Student: The target is 30S ribosomal protein S30 from Microbulbifer.

Target sequence: MKSAPNDNIVFRDIDKSAALATTVSKKLHKLERYCGDIIHSRVVLEAPHQHKTKGRHFKASLELAISGNPVTISSENESIHRAVNDTFASAERCLKERSERKKARRHQALHEVVEEPS

Starting minibinder: SLSFKEKYINFLERYKNASREEQIRALQRFIDENQDEMDKQGLSDEDFKVWEASLRLLDELRAQ

In silico complex, binder last:
């Protein structure tokens, strides 16, 4: 799937849009460059449920395989574009927090090893 | 600074008489240039609807 990045973007129960797929693909590429330990990513764009008192509601799900620990981030909105933007904003926050925890663990590990330098 | 809707209206006026191929290229550039701003929170529901319309227009132009 490396030769066709748009293959990682699934349209489920909504009309396909090449323009939207391209936009989402660019968001995926930016995210992957920000976080180098993403092994695989997939975006599912869907209309899973109609609200009882409201019209169509869309869901954007980002599935990330990170060092064998899968992470799924999703958002729902009356606009698929707002759902997409919300999902990727949440993913950026999640990955930033993950990076900060990794940095903290390195500091702890360094303190444990400093007494026995190689 | 201009809202996304205002930028889109200006884009449409600027390119209304351009060839289909030029419209496609210009619209793709317009979308790419504004995508970072659309990634920020705080945009109105109206601006998101206009964003959707810009993507639909690109799909329609390419289908012609």
């Amino acid at each position: 799937m490396k030769s066709a990045p748009n293959d990682n973007i699934v349209f489920r129960d909504i009309d396909k849009s090449a323009a939207l797929a391209t936009t989402v693909s660019k968001k995926l590429h930016k995210l992957e460059r920000y976080c180098g330990d993403i092994i695989h990513s997939r975006v599912v764009l869907e209309a899973p449920h109609q609200h009882k008192t409201k019209g169509r509601h869309f869901k954007a799900s980002l599935e990330l395989a990170i060092s064998g620990n899968p992470v799924t981030i999703s958002s729902e909105n009356e606009s698929i574009h707002r759902a997409v933007n919300d999902t990727f904003a949440s993913a950026e926050r999640c990955l930033k927090e993950r990076s900060e925890r990794k940095k903290a663990r390195r500091h702890q590990a360094l303190h444990e090893v400093v007494e026995e330098p190689s | 600074s201009l809202s996304f809707k205002e930028k889109y209206i200006n884009f449409l006026e600027r390119y209304k008489n351009a060839s289909r191929e030029e419209q496609i290229r210009a619209l793709q550039r317009f979308i790419d240039e504004n995508q970072d701003e659309m990634d920020k929170q705080g945009l109105s529901d109206e601006d998101f609807k206009v964003w959707e319309a810009s993507l639909r227009l690109l799909d329609e132009l390419r289908a012609q």

Tutor: Every structure and binding effect here is a computer prediction, not a measurement.

Student: What does D39H+E52N, in the binder's second and third helices, do?

Tutor: Predicted affinity falls, so the starting design remains the template. There, D39 forms a salt bridge with target K27, while E52 hydrogen-bonds to target S79 and rests against H81. The variant cannot be placed reliably. Removing these acids may weaken both sites, but their effects cannot be separated.

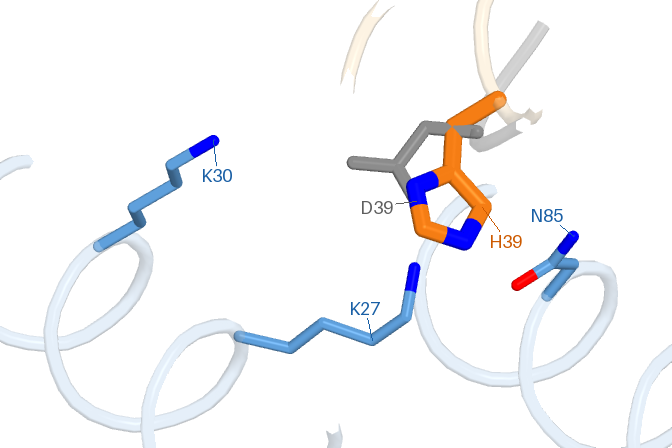
D39H overlaid on the template's pose, with the old side chain gray, the new one orange and target K27, K30 and N85 blue. These views use one predicted model apiece and draw its polar contacts as dashes; the text follows the consensus of the predictions, so the two can differ.

Student: And F48S+D59T, both in the third helix?

Tutor: The pair is predicted to be harmful. In the template, F48 lies against target H81, R82 and N85, and D59 hydrogen-bonds to target S17 and the backbone of A18 and A19. Serine offers little nonpolar surface and threonine lacks a carboxylate, so either could be responsible, though the variant's pose is uncertain.

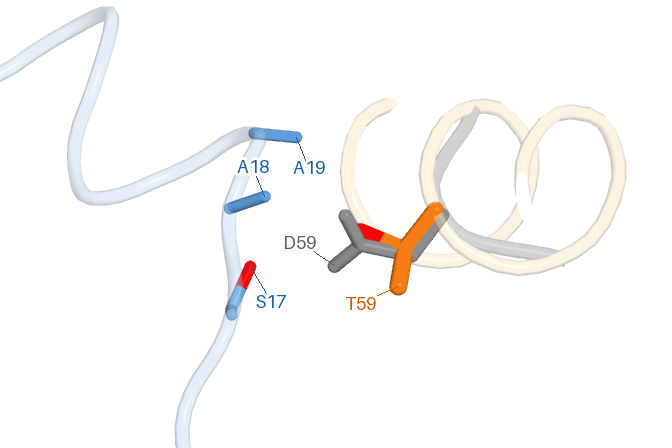
D59T overlaid on the template's pose, beside target S17, A18 and A19.

Student: What about Q41E, in the loop between those helices?

Tutor: It is predicted to be harmless, but brings no gain and is not kept. Q41 only grazes target A89, whereas glutamate forms a salt bridge with target R93. Perhaps that pairing merely repays the cost of drawing the charges away from water.

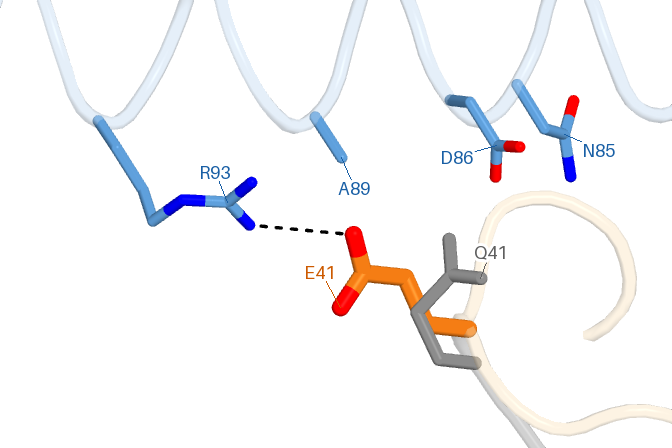
Q41E with target N85, D86, A89 and R93.

Student: And Q41G at the same position?

Tutor: Here predicted affinity falls, and no dependable pose emerges. The faint contact with target A89 hardly explains that. Since glutamate is tolerated, glycine may make the loop too flexible.

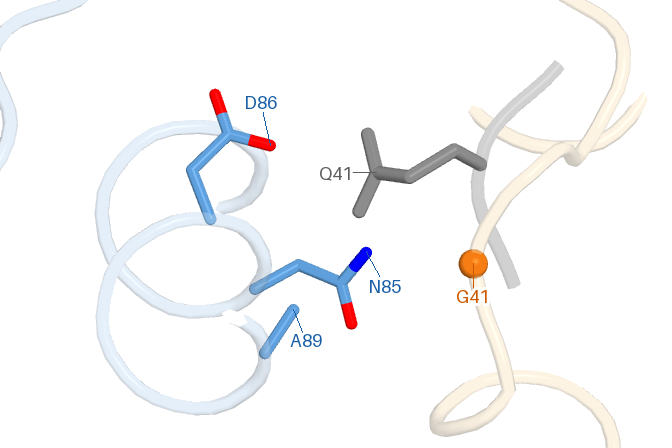
Q41G with target N85, D86 and A89.

Student: How does N17G+R62Q fare?

Tutor: Predicted affinity rises, and this variant becomes the template. Neither binder position, 17 in a loop or 62 in the third helix, holds a lasting contact with the target before or after. Contacts therefore do not explain the gain, and neither mutation can be credited alone.

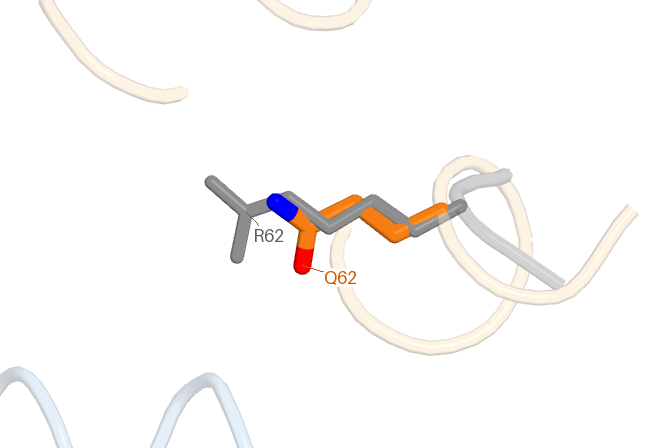
R62Q, with no target residue near enough to draw.

Student: What happens with F48Q?

Tutor: It is predicted to be harmful. The phenyl ring that covers target H81, R82 and N85 gives way to a polar amide, and the binder's placement becomes uncertain. This suggests that the patch prefers a nonpolar partner, even though its own residues are polar.

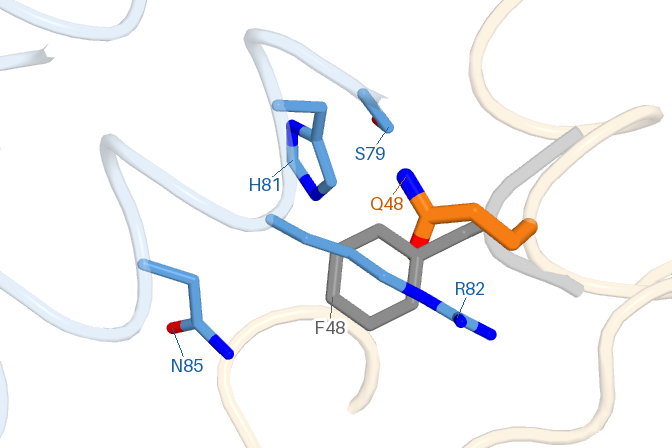
F48Q with target S79, H81, R82 and N85.

Student: And V50A, in the third helix?

Tutor: Predicted affinity rises sharply, making this the template. Neither valine nor alanine engages the target steadily, although binder Q41 now settles against target A89. Alanine favors helices more than valine does, so the benefit may come indirectly, through a steadier helix.

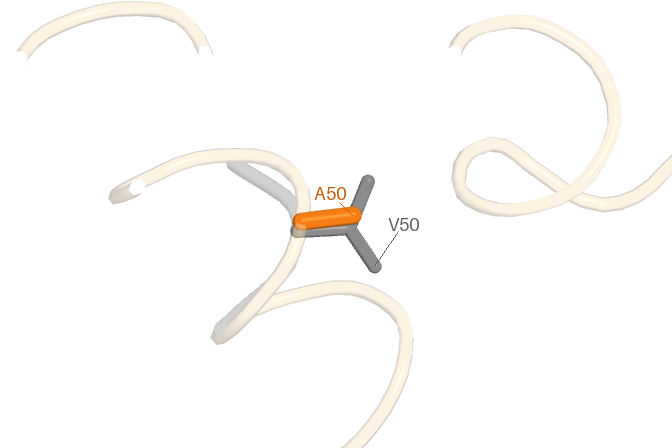
V50A, with no target residue close enough to show.

Student: What does Q35T do in the second helix?

Tutor: It causes a large fall in predicted affinity. Q35 hydrogen-bonds to the backbone of target T23 and lies against T23 and K26. Threonine only brushes T23, probably being too short to supply that bond. Binder D32 gains packing against target K26, but binder Q41 and L55 lose theirs with A89 and T23, respectively.

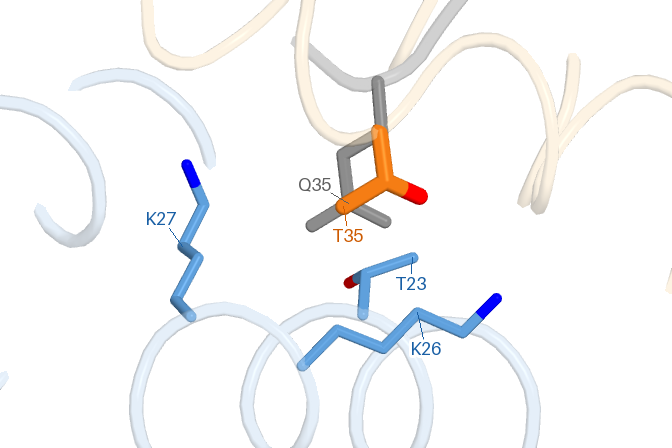
Q35T with target T23, K26 and K27.

Student: How about the loop mutation S44Y?

Tutor: Predicted affinity falls. The backbone of S44 hydrogen-bonds to target R82, which tyrosine scarcely reaches. Binder W51 and L55 gain contacts, but Q41 parts from target A89 and F48 from target N85. The bulky ring may shift how the loop sits.

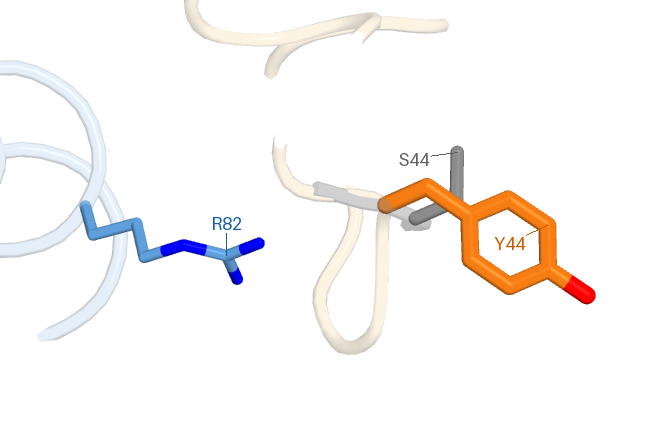
S44Y beside target R82.

Student: What comes of F48W+D59V?

Tutor: This pair is predicted to be very harmful, and it yields no trustworthy pose. Tryptophan may be too large for phenylalanine's place against target H81, R82 and N85. Valine's side chain cannot reproduce aspartate's hydrogen bonds to target S17, A18 and A19. Either mutation could dominate.

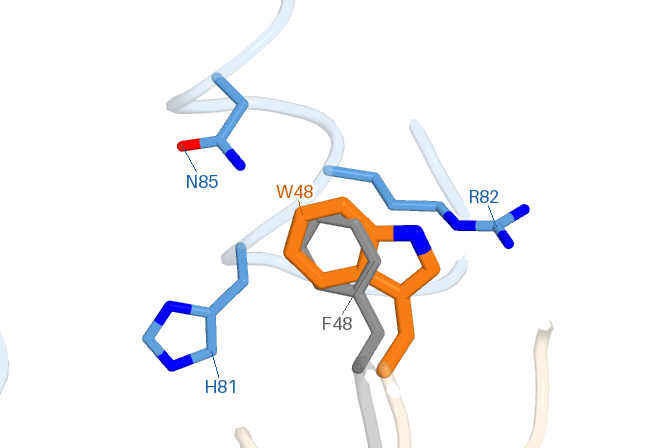
F48W with target H81, R82 and N85.

Student: And Q35G+L43I?

Tutor: Predicted affinity falls steeply. Glycine gives up glutamine's hold on target T23 and K26, while in the loop, isoleucine loses the backbone hydrogen bond that L43 makes to target R82. Neither new residue keeps a stable contact. Glycine may also loosen the helix, but each mutation's share is unknown.

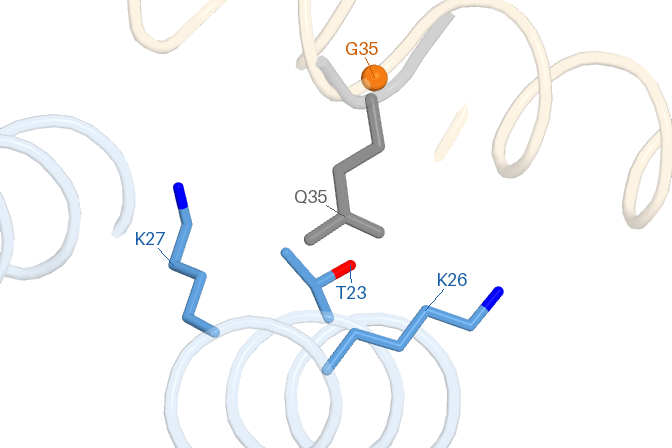
Q35G with target T23, K26 and K27.

Student: What about Q35E+L55I?

Tutor: The predicted harm is large. Glutamate still leans on target K26 but loses T23, plausibly because it lacks glutamine's amide donor for a backbone carbonyl. In the third helix, isoleucine keeps leucine's contacts with target A19 and H81 while exchanging T23 for L20. That shift may contribute too.

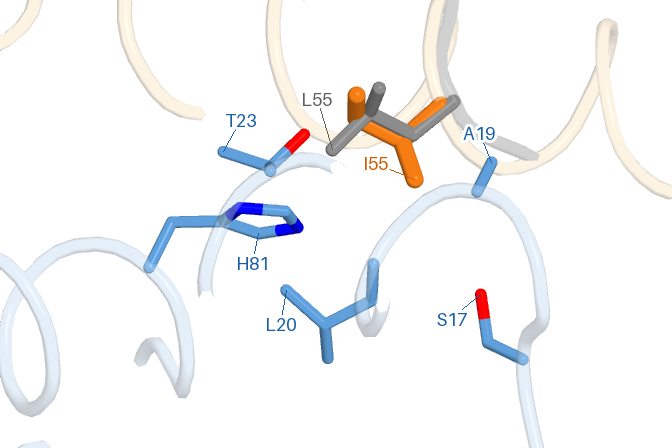
L55I with target S17, A19, L20, T23 and H81.

Student: How does D39E compare with the template?

Tutor: Predicted affinity falls a long way. Both acids form salt bridges with target K27 and K30, so the local contacts do not explain it. Elsewhere, binder Q41, F48 and L55 lose packing against target A89, N85 and T23, respectively. The extra methylene may preserve the charge pairs at the price of nudging the binder aside.

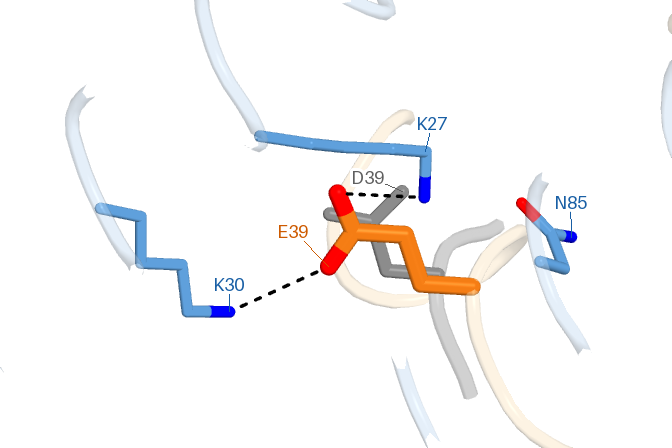
D39E with target K27, K30 and N85.

Student: What does F48V do?

Tutor: It is predicted to be very helpful, and the variant becomes the template. Valine still nestles against target H81 and R82, though no longer N85. Binder W51 and the M38 backbone gain hydrogen bonds to target H81, as does the K40 backbone to target N85, while binder Q41 and L55 lose some packing. A smaller nonpolar side chain may let its neighbors approach more closely.

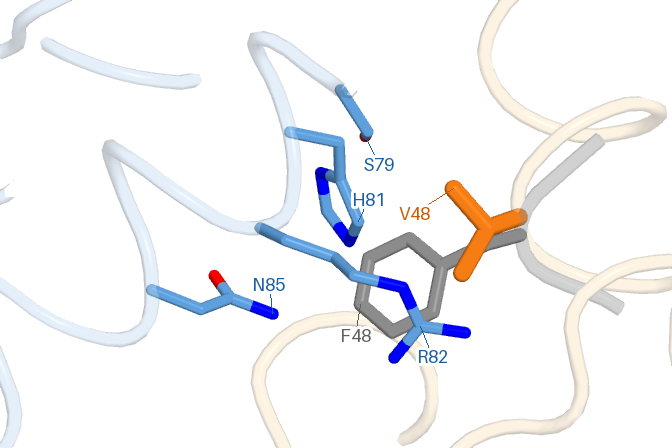
F48V with target S79, H81, R82 and N85.

Student: And V48Y from there?

Tutor: Predicted affinity falls, so valine stays. Tyrosine retains the contacts with target H81 and R82 and adds a hydrogen bond to N85, but binder M38 and E52 lose hydrogen bonds to target H81. The ring's bulk seems to cost more than its hydroxyl earns.

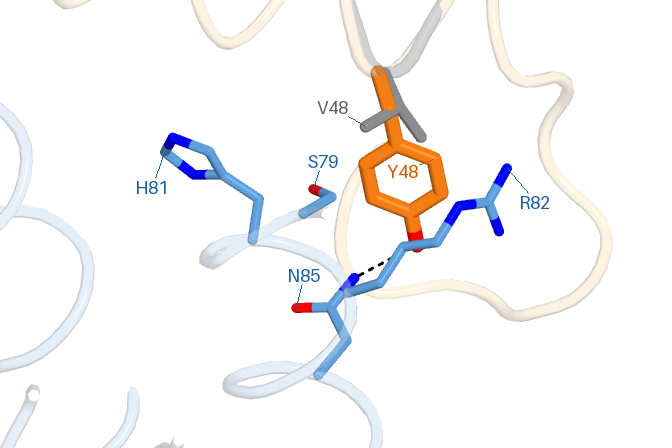
V48Y with target S79, H81, R82 and N85.

Student: What happens with L55Y?

Tutor: There is a steep fall in predicted affinity. Like leucine, tyrosine sits against target A19, L20 and T23, and it also hydrogen-bonds to T23. However, binder Q35 loses its bond to that residue's backbone and its packing against T23 and K26. The larger ring apparently displaces a valuable neighbor.

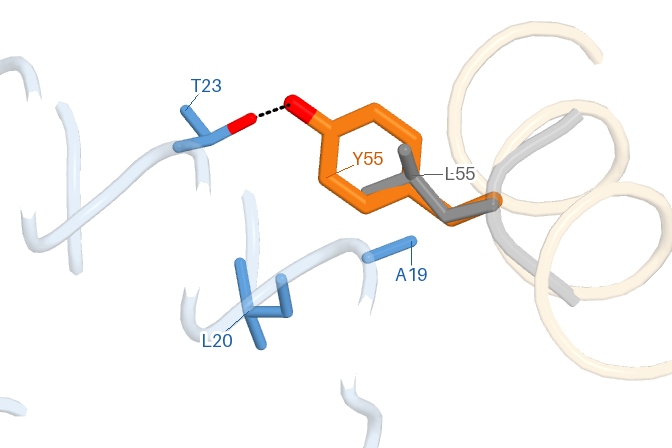
L55Y with target A19, L20 and T23.

Student: How about K40E, in the loop?

Tutor: Predicted affinity is about unchanged, and the template keeps lysine. Either residue hydrogen-bonds to target N85 through its own backbone, which probably explains why reversing the charge matters so little.

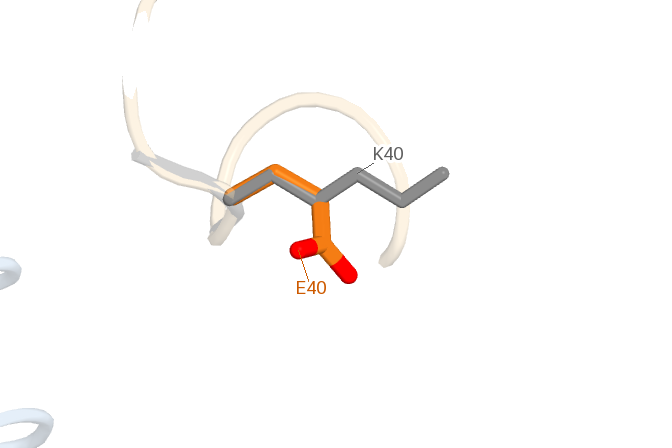
K40E, shown without target residues.

Student: And S44D?

Tutor: It is predicted to be harmless, without improving on the template. Serine and aspartate both just skim target R82 here, and a new hydrogen bond from binder Q41 to target D86 brings no evident benefit. This loop position seems to accept small polar residues more readily than tyrosine.

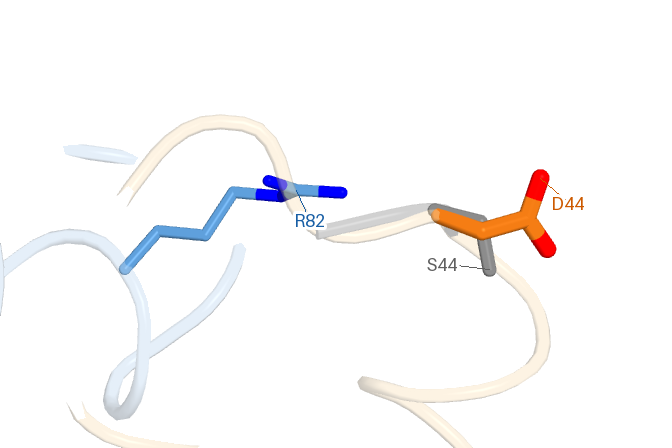
S44D beside target R82.

Student: Which design is best overall?

Tutor: The template carrying N17G+F48V+V50A+R62Q, which has a confidently modelled interface and far higher predicted affinity than the start.

Its sequence: SLSFKEKYINFLERYKGASREEQIRALQRFIDENQDEMDKQGLSDEDVKAWEASLRLLDELQAQ

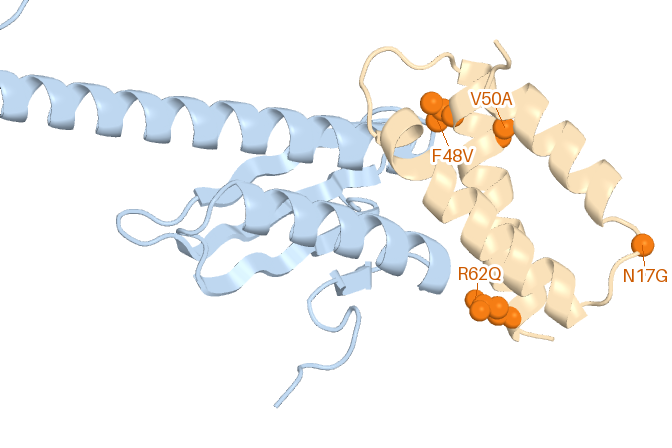
The whole final complex, with the target pale blue, the binder pale orange and side chains that differ from the start as orange spheres.

Student: So what does this target want from a binder?

Tutor: The predictions favor modestly sized nonpolar side chains: valine at binder position 48 against target H81 and R82, and leucine at 55 against target A19, L20 and T23. They also favor glutamine at 35, reaching the target's T23 backbone, and aspartate rather than glutamate at 39, facing target K27.

Around these, binder D32, D36 and D45 pair with target K26, K30 and R82, respectively. Binder W51 and E52 hold target H81, and D59 bonds to target S17 through A19, though no variant isolates any of these binder residues. Outside the contacts, alanine at 50 is favored, as is N17G+R62Q taken together.

The predictions argue against aromatic rings or glutamine at 48, tyrosine at 44 or 55, threonine at 35 and glycine at 41. They give little reason to add a hydrogen bond if the side chain supplying it disturbs its neighbors' bonds.